Sequence substitutions in a minibinder against a DUF305 domain-containing protein

The site on this DUF305 domain-containing protein is a helical surface of mixed chemistry, with aliphatic side chains set among threonines, serines and charged residues. A binder has to cover the nonpolar parts while leaving each polar group with a partner or with access to water.

Target sequence: MSYLRPLAALAAVVALALTGCTGGSGDSGGSGDGKADGPAVLQPGRPGEDNKSLTPEEARAAQHNDTPNAADYLYVRMMIQHHRQALVMTDLAAEHTPGDKVGTLASRIAAAQKPEIRAMEDWLKQNDGEHHGGGHSGHGAMPGMATAAQLDELRGARGEAFDDLFLKLMIRHHEGAITMATDVLSEGNNVLVGEMANDVVATQTVEISRMRTLR

Starting design, a three-helix minibinder of 65 residues: SNSDAFEAILELFAMAVTARDRGGKALTPEEIEALLRFLRSLPDDDDYPPELKEAMIRYLERRAR

Folding the sequences together gives this model.
């Protein structure tokens, strides 16, 4: 009982998205009209937009209205730790199943996540002068993290048991990363953090799809 | 099953989130509302994490303003 109702709802969503992309040849009055001229829904008047004319100091501050907020810093610190655990798991795949479909996928995951870690570390160097807080400590359970017991189980697993457990844990891990990235896209302020979070959502959604095909 | 439906909406969500970077247009209010209706209609299920569904809903609700 299963694909028909979700597929019907999915078709409606796809049709709306396609209509929006095609400029809507007159369907809803908003399609292709000048109403969406600006990218605009995303950038209504931000803090200070109600101000009259600006002094030079106010104009300079407005240039940098993407000052990082607490959500931005939390995301970057947590996601670095989150990615590092993914690399522990992909290192195990390189040891246990090299050249296999799971091993090849794991290698691609590692190749994507290593530069993301570097970008986030570079961002911290540029933005974390007085909030050097390694002290925020990725304490606590970040969404989708494997437990120590699960990592031990993975280290001991071989053959199909390794592949099955790796895919299960890594899909959950990716879903957690997308959760964190989606949260910072909602709550953050910094443009570069938002761009990095967008890349996480895009890349890891594709990787989940690939992992599901291997299960 | 519900996991297949969730994966499909996750893919549409990812496309929507990155549309601006691809030079596409932001989601229209109608598109946002359609995605929200679909996400809200999914039953709670072991096959996908409720935190991810809720994060996607919060994101879309903020964009609907």
């Amino acid at each position: 009982m299963s694909y028909l109702r979700p597929l019907a709802a999915l078709a409606a969503v796809v049709a709306l998205a396609l209509t929006g992309c095609t400029g809507g040849s007159g369907d809803s009055g908003g399609s292709g009209d000048g109403k969406a001229d600006g990218p605009a829904v995303l950038q209504p008047g931000r803090p200070g937009e109600d101000n009259k004319s600006l002094t030079p100091e106010e104009a300079r501050a407005a240039q940098h209205n993407d000052t990082p907020n607490a959500a931005d810093y939390l995301y970057v610190r947590m996601m670095i730790q989150h990615h590092r655990q993914a690399l522990v798991m992909t290192d195990l795949a390189a040891e246990h199943t090299p050249g296999d479909k799971v091993g090849t996928l794991a290698s691609r995951i590692a190749a994507a996540q290593k530069p993301e870690i570097r970008a986030m570390e570079d961002w911290l160097k540029q933005n974390d002068g007085e909030h050097h807080g390694g002290g925020h400590s990725g304490h606590g359970a970040m969404p989708g993290m494997a437990t120590a017991a699960q990592l031990d189980e993975l280290r001991g697993a071989r053959g199909e048991a390794f592949d099955d457990l790796f895919l299960k844990l890594m899909i959950r891990h990716h879903e957690g990363a997308i959760t964190m990235a989606t949260d910072v896209l909602s709550e953050g302020n910094n443009v570069l953090v938002g761009e990095m979070a967008n890349d996480v959502v895009a890349t890891q959604t594709v990787e989940i799809s690939r992992m599901r095909t291997l299960r | 099953s519900n996991s297949d439906a969730f994966e499909a909406i996750l893919e549409l969500f990812a496309m929507a989130v990155t549309a601006r970077d691809r030079g596409g247009k932001a989601l229209t209010p109608e598109e946002i509302e359609a995605l929200l209706r679909f996400l809200r209609s999914l039953p709670d299920d072991d096959d996908y994490p409720p935190e991810l569904k809720e994060a996607m809903i919060r994101y879309l609700e903020r964009r609907a303003r």

All structures and outcomes here are computed rather than measured, with the effect of each change inferred from a prediction of the interface. Each variant is made from, and compared with, the best design so far, called the reference.

In the starting design, helix 1 lays Leu10, Phe13 and Ala14 against target Ile178, Thr182 and Thr205, and its Glu7 forms a salt bridge with target Arg212. Binder Pro49, in the loop before helix 3, rests on target Glu175. Helix 3 then runs along the target from Glu175 to Glu187, presenting residues that include Leu52, Arg58, Tyr59 and Arg62.

(1) A34S is expected to bind about as well as the reference. Ala34, in binder helix 2, lies against target Leu16, whereas the more polar serine has no stable partner and the binder shifts position. The small nonpolar contact appears dispensable, and the starting design remains the reference.

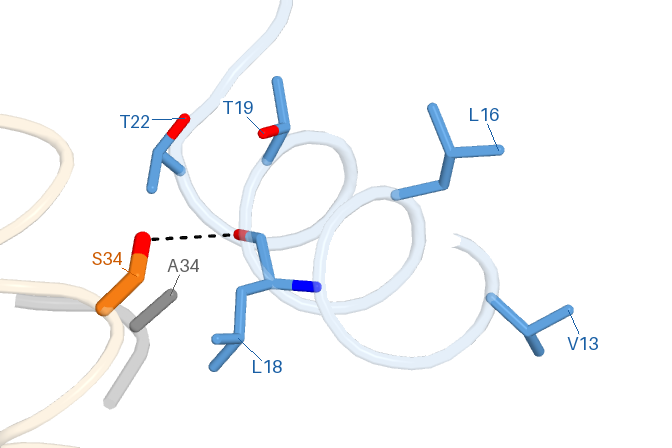
A34S, with the old side chain in gray, the new one in orange, and target Val13, Leu16, Leu18, Thr19 and Thr22 in blue. Here and below, any dashes link polar atoms that lie close in one sampled model; the text counts only contacts that most of the models share.

(2) A8F + D47E + L52K is expected to be a far weaker binder and is discarded. In the reference, binder Ala8 has no persistent target contact and Asp47 only grazes target Arg212, but Leu52 sits against target Glu175, Ile178 and Thr179. The variant cannot be placed reliably on the target, so its contacts are unknown. Putting a charged lysine where leucine packs is a plausible cause, although the three substitutions are not separated.

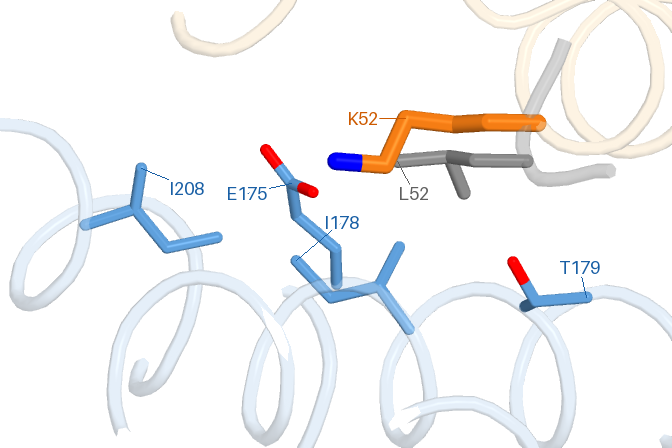
L52K with target Glu175, Ile178, Thr179 and Ile208.

(3) For S1W + P49E + R62E, a weaker binder is expected, and the reference stands. Binder Trp1 finds no lasting contact. Glu49 gains a salt bridge with target Arg172 and a backbone hydrogen bond to target Glu175. At binder position 62, glutamate hydrogen-bonds to target Ser186 but gives up the arginine's packing there and its salt bridge with target Glu187. An acid near Glu187 may outweigh the gains in the loop, but the pose also moves and no single cause can be assigned.

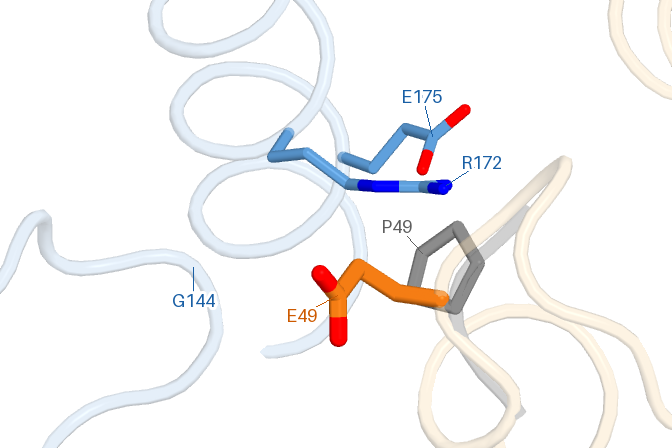
P49E with target Gly144, Arg172 and Glu175, the old binder superimposed on the new pose.

(4) F13T + E31V + Y59T is expected to bind far more weakly and is not kept. Binder Phe13 and Tyr59 both cover target Thr182 in the reference, with Tyr59 also reaching Leu185, while Glu31 is only marginally in contact. The variant has no dependable binding geometry. Threonine is much smaller than either aromatic residue and less favorable in a helix, so lost packing or a destabilized fold could each be responsible.

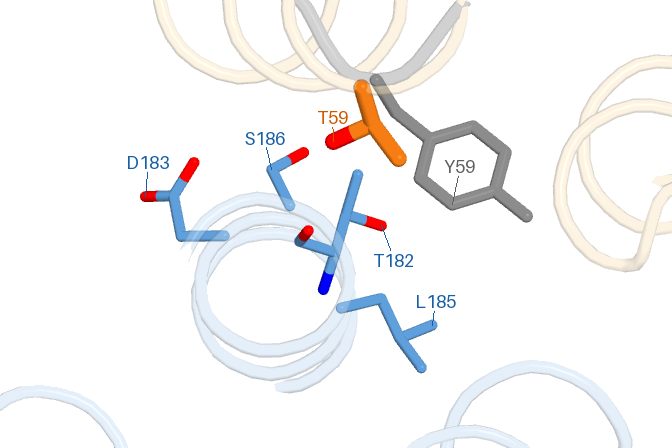
Y59T with target Thr182, Asp183, Leu185 and Ser186, the variant superimposed on the earlier design's pose.

(5) R65L leaves expected binding essentially unchanged. Neither side chain at the binder's C-terminus engages the target steadily. As the pose adjusts, binder Ile9 and Phe38 meet target Leu10, while binder Arg62 loses its hydrogen bond to the backbone of target Ser186. The rearrangement brings no net benefit, and the substitution is left out.

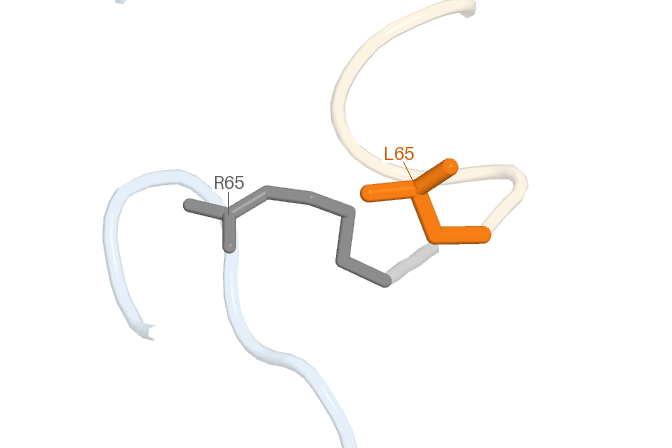
R65L, with no target residue near enough to be drawn.

(6) E30K is expected to be neither a stronger nor a weaker binder. Glu30 in binder helix 2 only brushes target Leu16, and lysine makes no regular contact. The charge reversal is probably tolerated because neither residue has a charged partner on the target. The reference keeps Glu30.

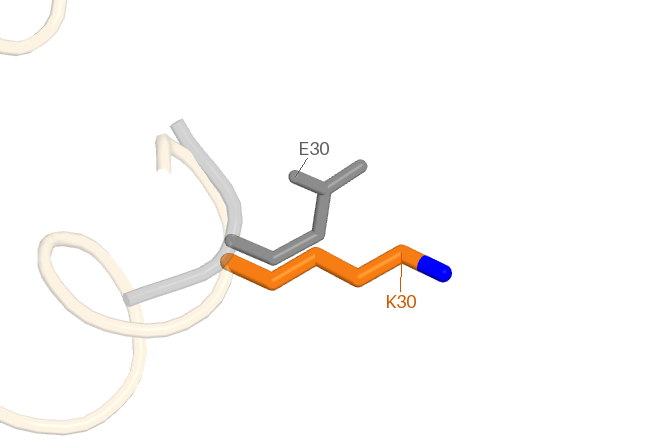
E30K, with the old binder superimposed on the new pose and no target residue within drawing range.

(7) With D4N, expected binding stays about level. Position 4 of binder helix 1 has no consistent target contact as either the acid or the amide, so its charge seems to matter little in this pose. Asp4 is retained.

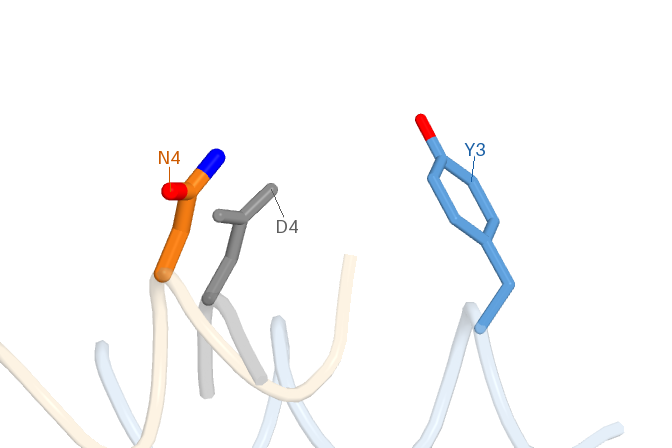
D4N with target Tyr3.

(8) R20H + E31Q is expected to be a comparable binder and is not adopted. Binder Arg20 has only a glancing contact with target Gln43, and histidine has no steady one. Binder Gln31 settles against target Leu16 and hydrogen-bonds to its backbone, and Phe38 gains contact with target Leu10. These additions from helix 2 bring no predicted advantage, which the contacts alone do not explain.

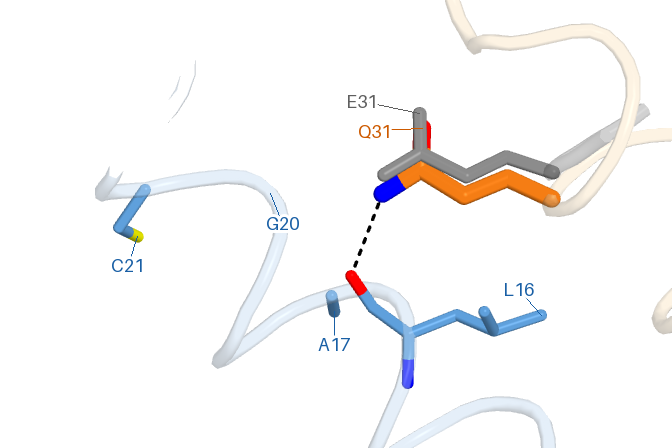
E31Q with target Leu16, Ala17, Gly20 and Cys21.

(9) P49S is expected to be a stronger binder and becomes the reference. Binder Ser49 keeps the packing against target Glu175 and adds a backbone hydrogen bond to it. Proline lacks a backbone NH, so replacing it plausibly supplies a donor for the target's acid and lets the loop relax. In the shifted pose, binder Leu52 gains a backbone hydrogen bond to target Thr179, while binder Glu7 and Phe38 reach target Ser209 and Leu10, respectively. Glu49 also bonds to Glu175 through its backbone in variant 3, where its charge or the accompanying substitutions may mask any benefit.

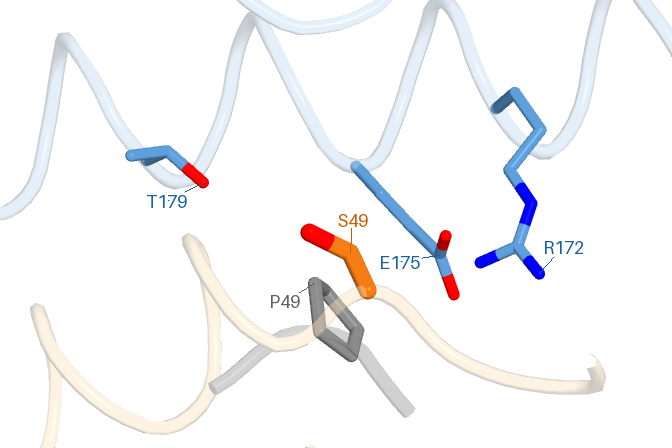
P49S with target Arg172, Glu175 and Thr179.

(10) A34R + S49G gives a design expected to bind more weakly, so Ala34 and Ser49 stay. Binder position 34 has no stable target contact before or after. Gly49 preserves the backbone hydrogen bond to target Glu175 but no longer packs against it. Binder Glu7 also loses its packing with target Arg212, as does Phe38 with target Pro6 and Leu10. A side chain at position 49 may help to seat the loop, though an effect of Arg34 cannot be excluded.

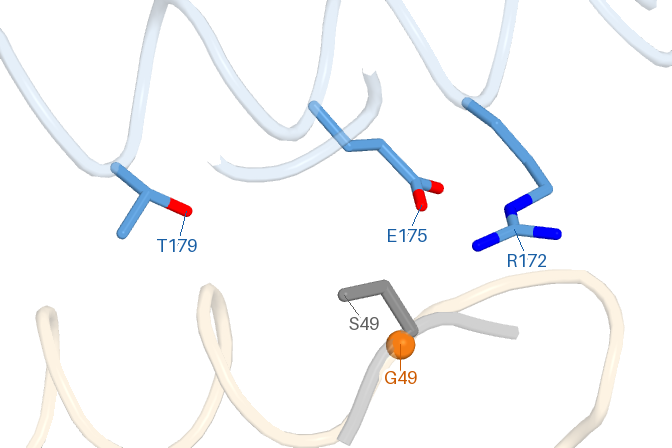
S49G with target Arg172, Glu175 and Thr179.

(11) L52M is expected to be a weaker binder and is set aside. Methionine still touches target Glu175 and Ile178 and keeps the backbone hydrogen bond to Thr179, but it loses leucine's packing against that threonine. The binder moves, giving up packing on target Arg212, Ala202 and Pro6, and a new hydrogen bond from binder Asp21 to target Asn198 does not compensate. Hydrophobicity alone seems insufficient here, and branched leucine probably fits better than the more flexible methionine.

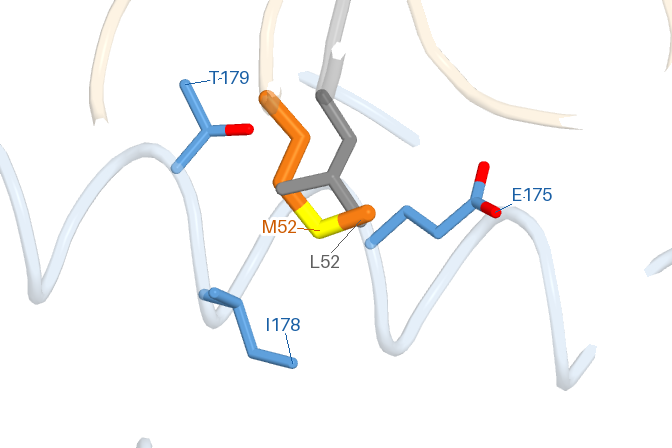
L52M with target Glu175, Ile178 and Thr179.

(12) A26N makes no appreciable difference to expected binding. This binder loop position has no settled target partner as either residue. Binder Phe38 slips away from target Pro6 and Leu10 at no evident cost, which suggests that this packing contributes little. The reference is unchanged.

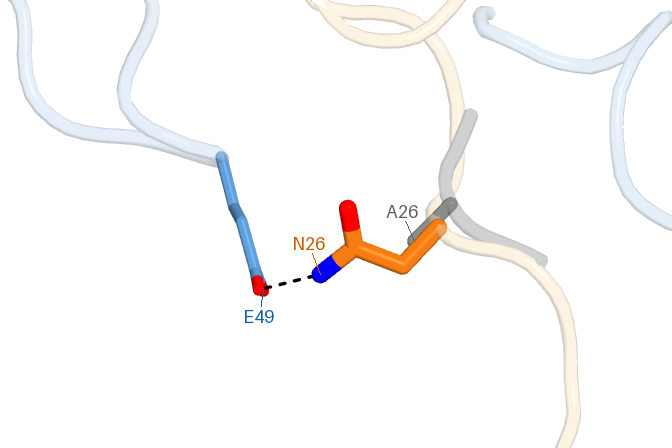
A26N with target Glu49, the old binder superimposed on the new pose.

(13) From L12A + R20M + L52M, a weaker binder is expected, and none of the three is kept. Binder Ala12 still meets target Leu10 but no longer reaches Val14. Met20 cannot form the salt bridge that Arg20 makes with target Asp199 in this reference, and Met52 again loses packing against target Thr179. The salt bridge from binder Glu7 to target Arg212 also disappears. Because L52M is unfavorable alone, the result says little about the other two substitutions.

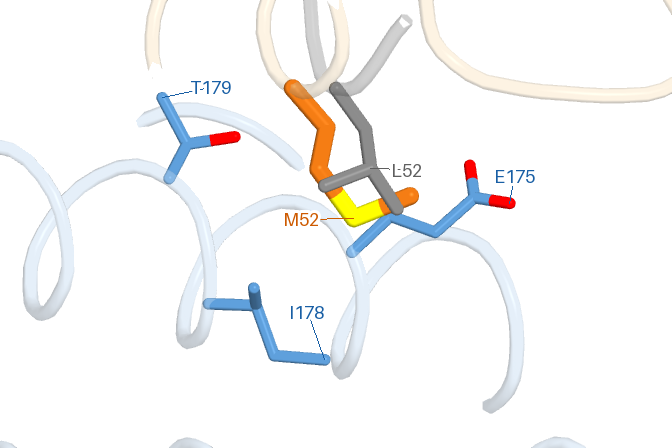
L52M in the triple variant, with target Glu175, Ile178 and Thr179.

(14) T18V + F38A is expected to bind more strongly, and both substitutions pass into the reference. Binder Val18 stays against target Ala202 but leaves Asn198, against which binder Asp21 now packs. Ala38 gives up the phenylalanine's contacts with target Pro6 and Leu10. Exchanging a hydroxyl for a methyl group may suit the nonpolar Ala202, and removing the ring may let the binder settle differently. The contact changes are mostly losses, however, and do not explain the gain or show which substitution produces it.

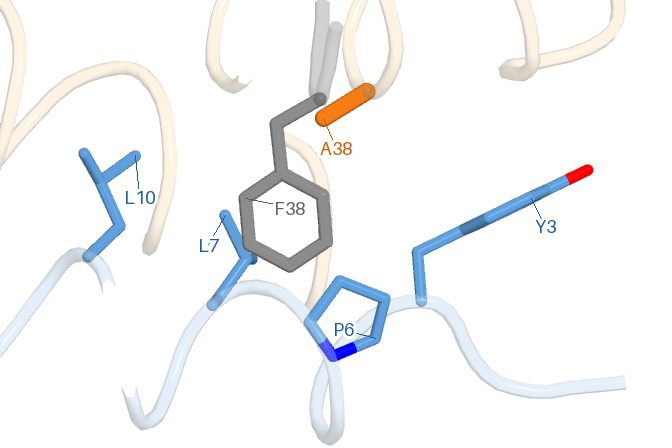
F38A with target Tyr3, Pro6, Leu7 and Leu10.

(15) R62K is expected to be about as strong a binder as the reference. By this stage, binder Arg62 only rests against target Ser186, without its original salt bridge, and lysine skims target Ser186 and Glu187. The exchange preserves the positive charge and seems to have little contact to disturb. Arg62 is retained.

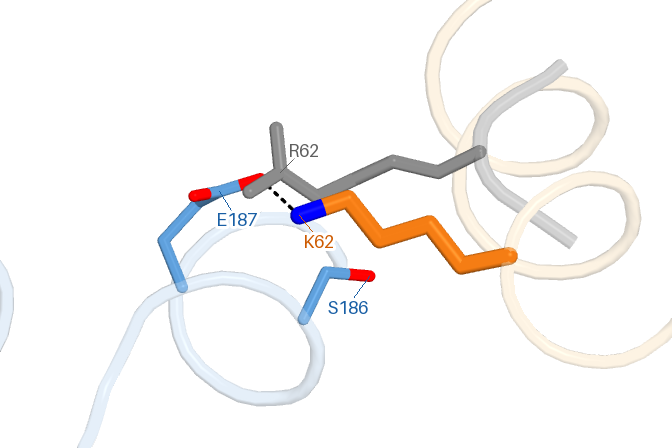
R62K with target Ser186 and Glu187.

(16) With E7F + L12I + D21K, a stronger binder is expected, and the variant becomes the reference. Binder Phe7 trades the glutamate's salt bridge with target Arg212 and hydrogen bond to Ser209 for packing against target Glu175, Ile208 and Arg212. In the shifted pose, Arg212 loses a backbone hydrogen bond with binder Asp47 but gains a hydrogen bond with Ser3 and a salt bridge with Asp4. The ring thus covers nonpolar surface while the target's charge stays paired. Binder Ile12 contacts target Val14 in place of Ala11, and Lys21 lies along target Glu195 and Asn198. Lysine plausibly suits this acidic region, where Asp21 of the starting design sits close to the like charge of target Asp199. Any of the three substitutions may contribute.

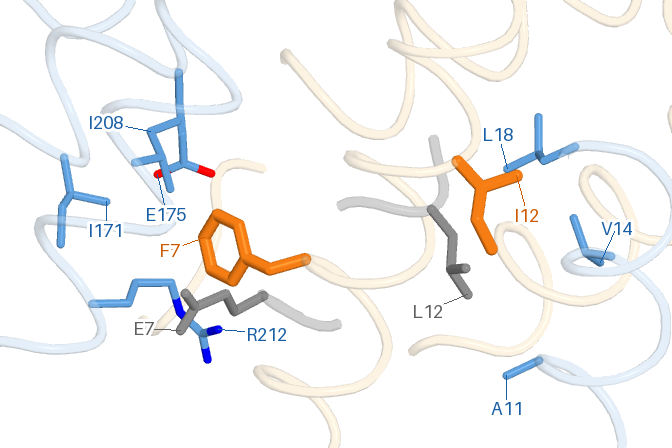
E7F and L12I with target Ala11, Val14, Leu18, Ile171, Glu175, Ile208 and Arg212.

The best design overall is variant 16, which carries E7F + L12I + T18V + D21K + F38A + P49S and is expected to be a far stronger binder than the starting design. Its interface is predicted with confidence.

Final sequence: SNSDAFFAILEIFAMAVVARKRGGKALTPEEIEALLRALRSLPDDDDYSPELKEAMIRYLERRAR

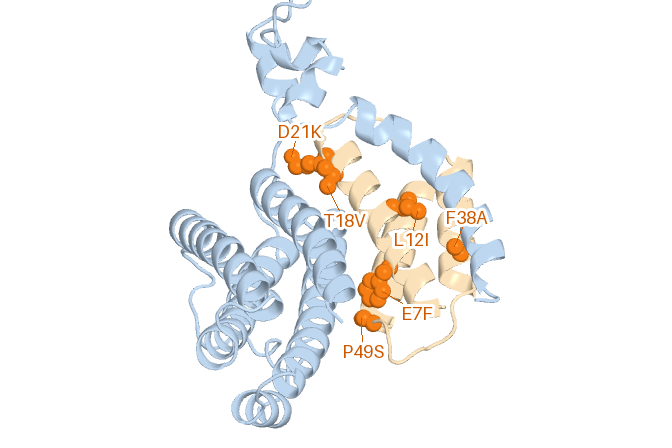
The whole final complex, with the target in pale blue, the binder in pale orange and the side chains that differ from the start as orange spheres.

The predictions favor a binder whose helix 1 presents a largely nonpolar face. Binder Leu10, Phe13 and Ala14 cover target Ile178, Thr182 and Thr205, while Val17 and Val18 meet target Val201 and Ala202, and Ile12 and Met15 meet target Val14 and Leu18. At one end of the helix, an aromatic Phe7 lies on target Ile208, with Ser3 and Asp4 as polar partners for target Arg212. At the other, Lys21 lies by the acidic target Glu195. The choices at binder positions 7, 12, 18 and 21, like the small residue at 38, are supported only in combination.

In the loop and helix 3, the predictions favor serine at binder position 49, offering a backbone NH and a small side chain to target Glu175, and leucine at 52. Binder Tyr59 on target Thr182, Arg58 paired with target Asp183, and a basic residue at 62 near target Ser186 and Glu187 complete this face. Single substitutions argue against proline at 49 and methionine at 52. Combined ones caution, less firmly, against lysine at 52, glycine at 49, an acid at 62 and threonines in place of the aromatic residues at 13 and 59. The single changes tried at binder positions 26, 30, 34 and 65, away from the main interface, make little difference to predicted binding.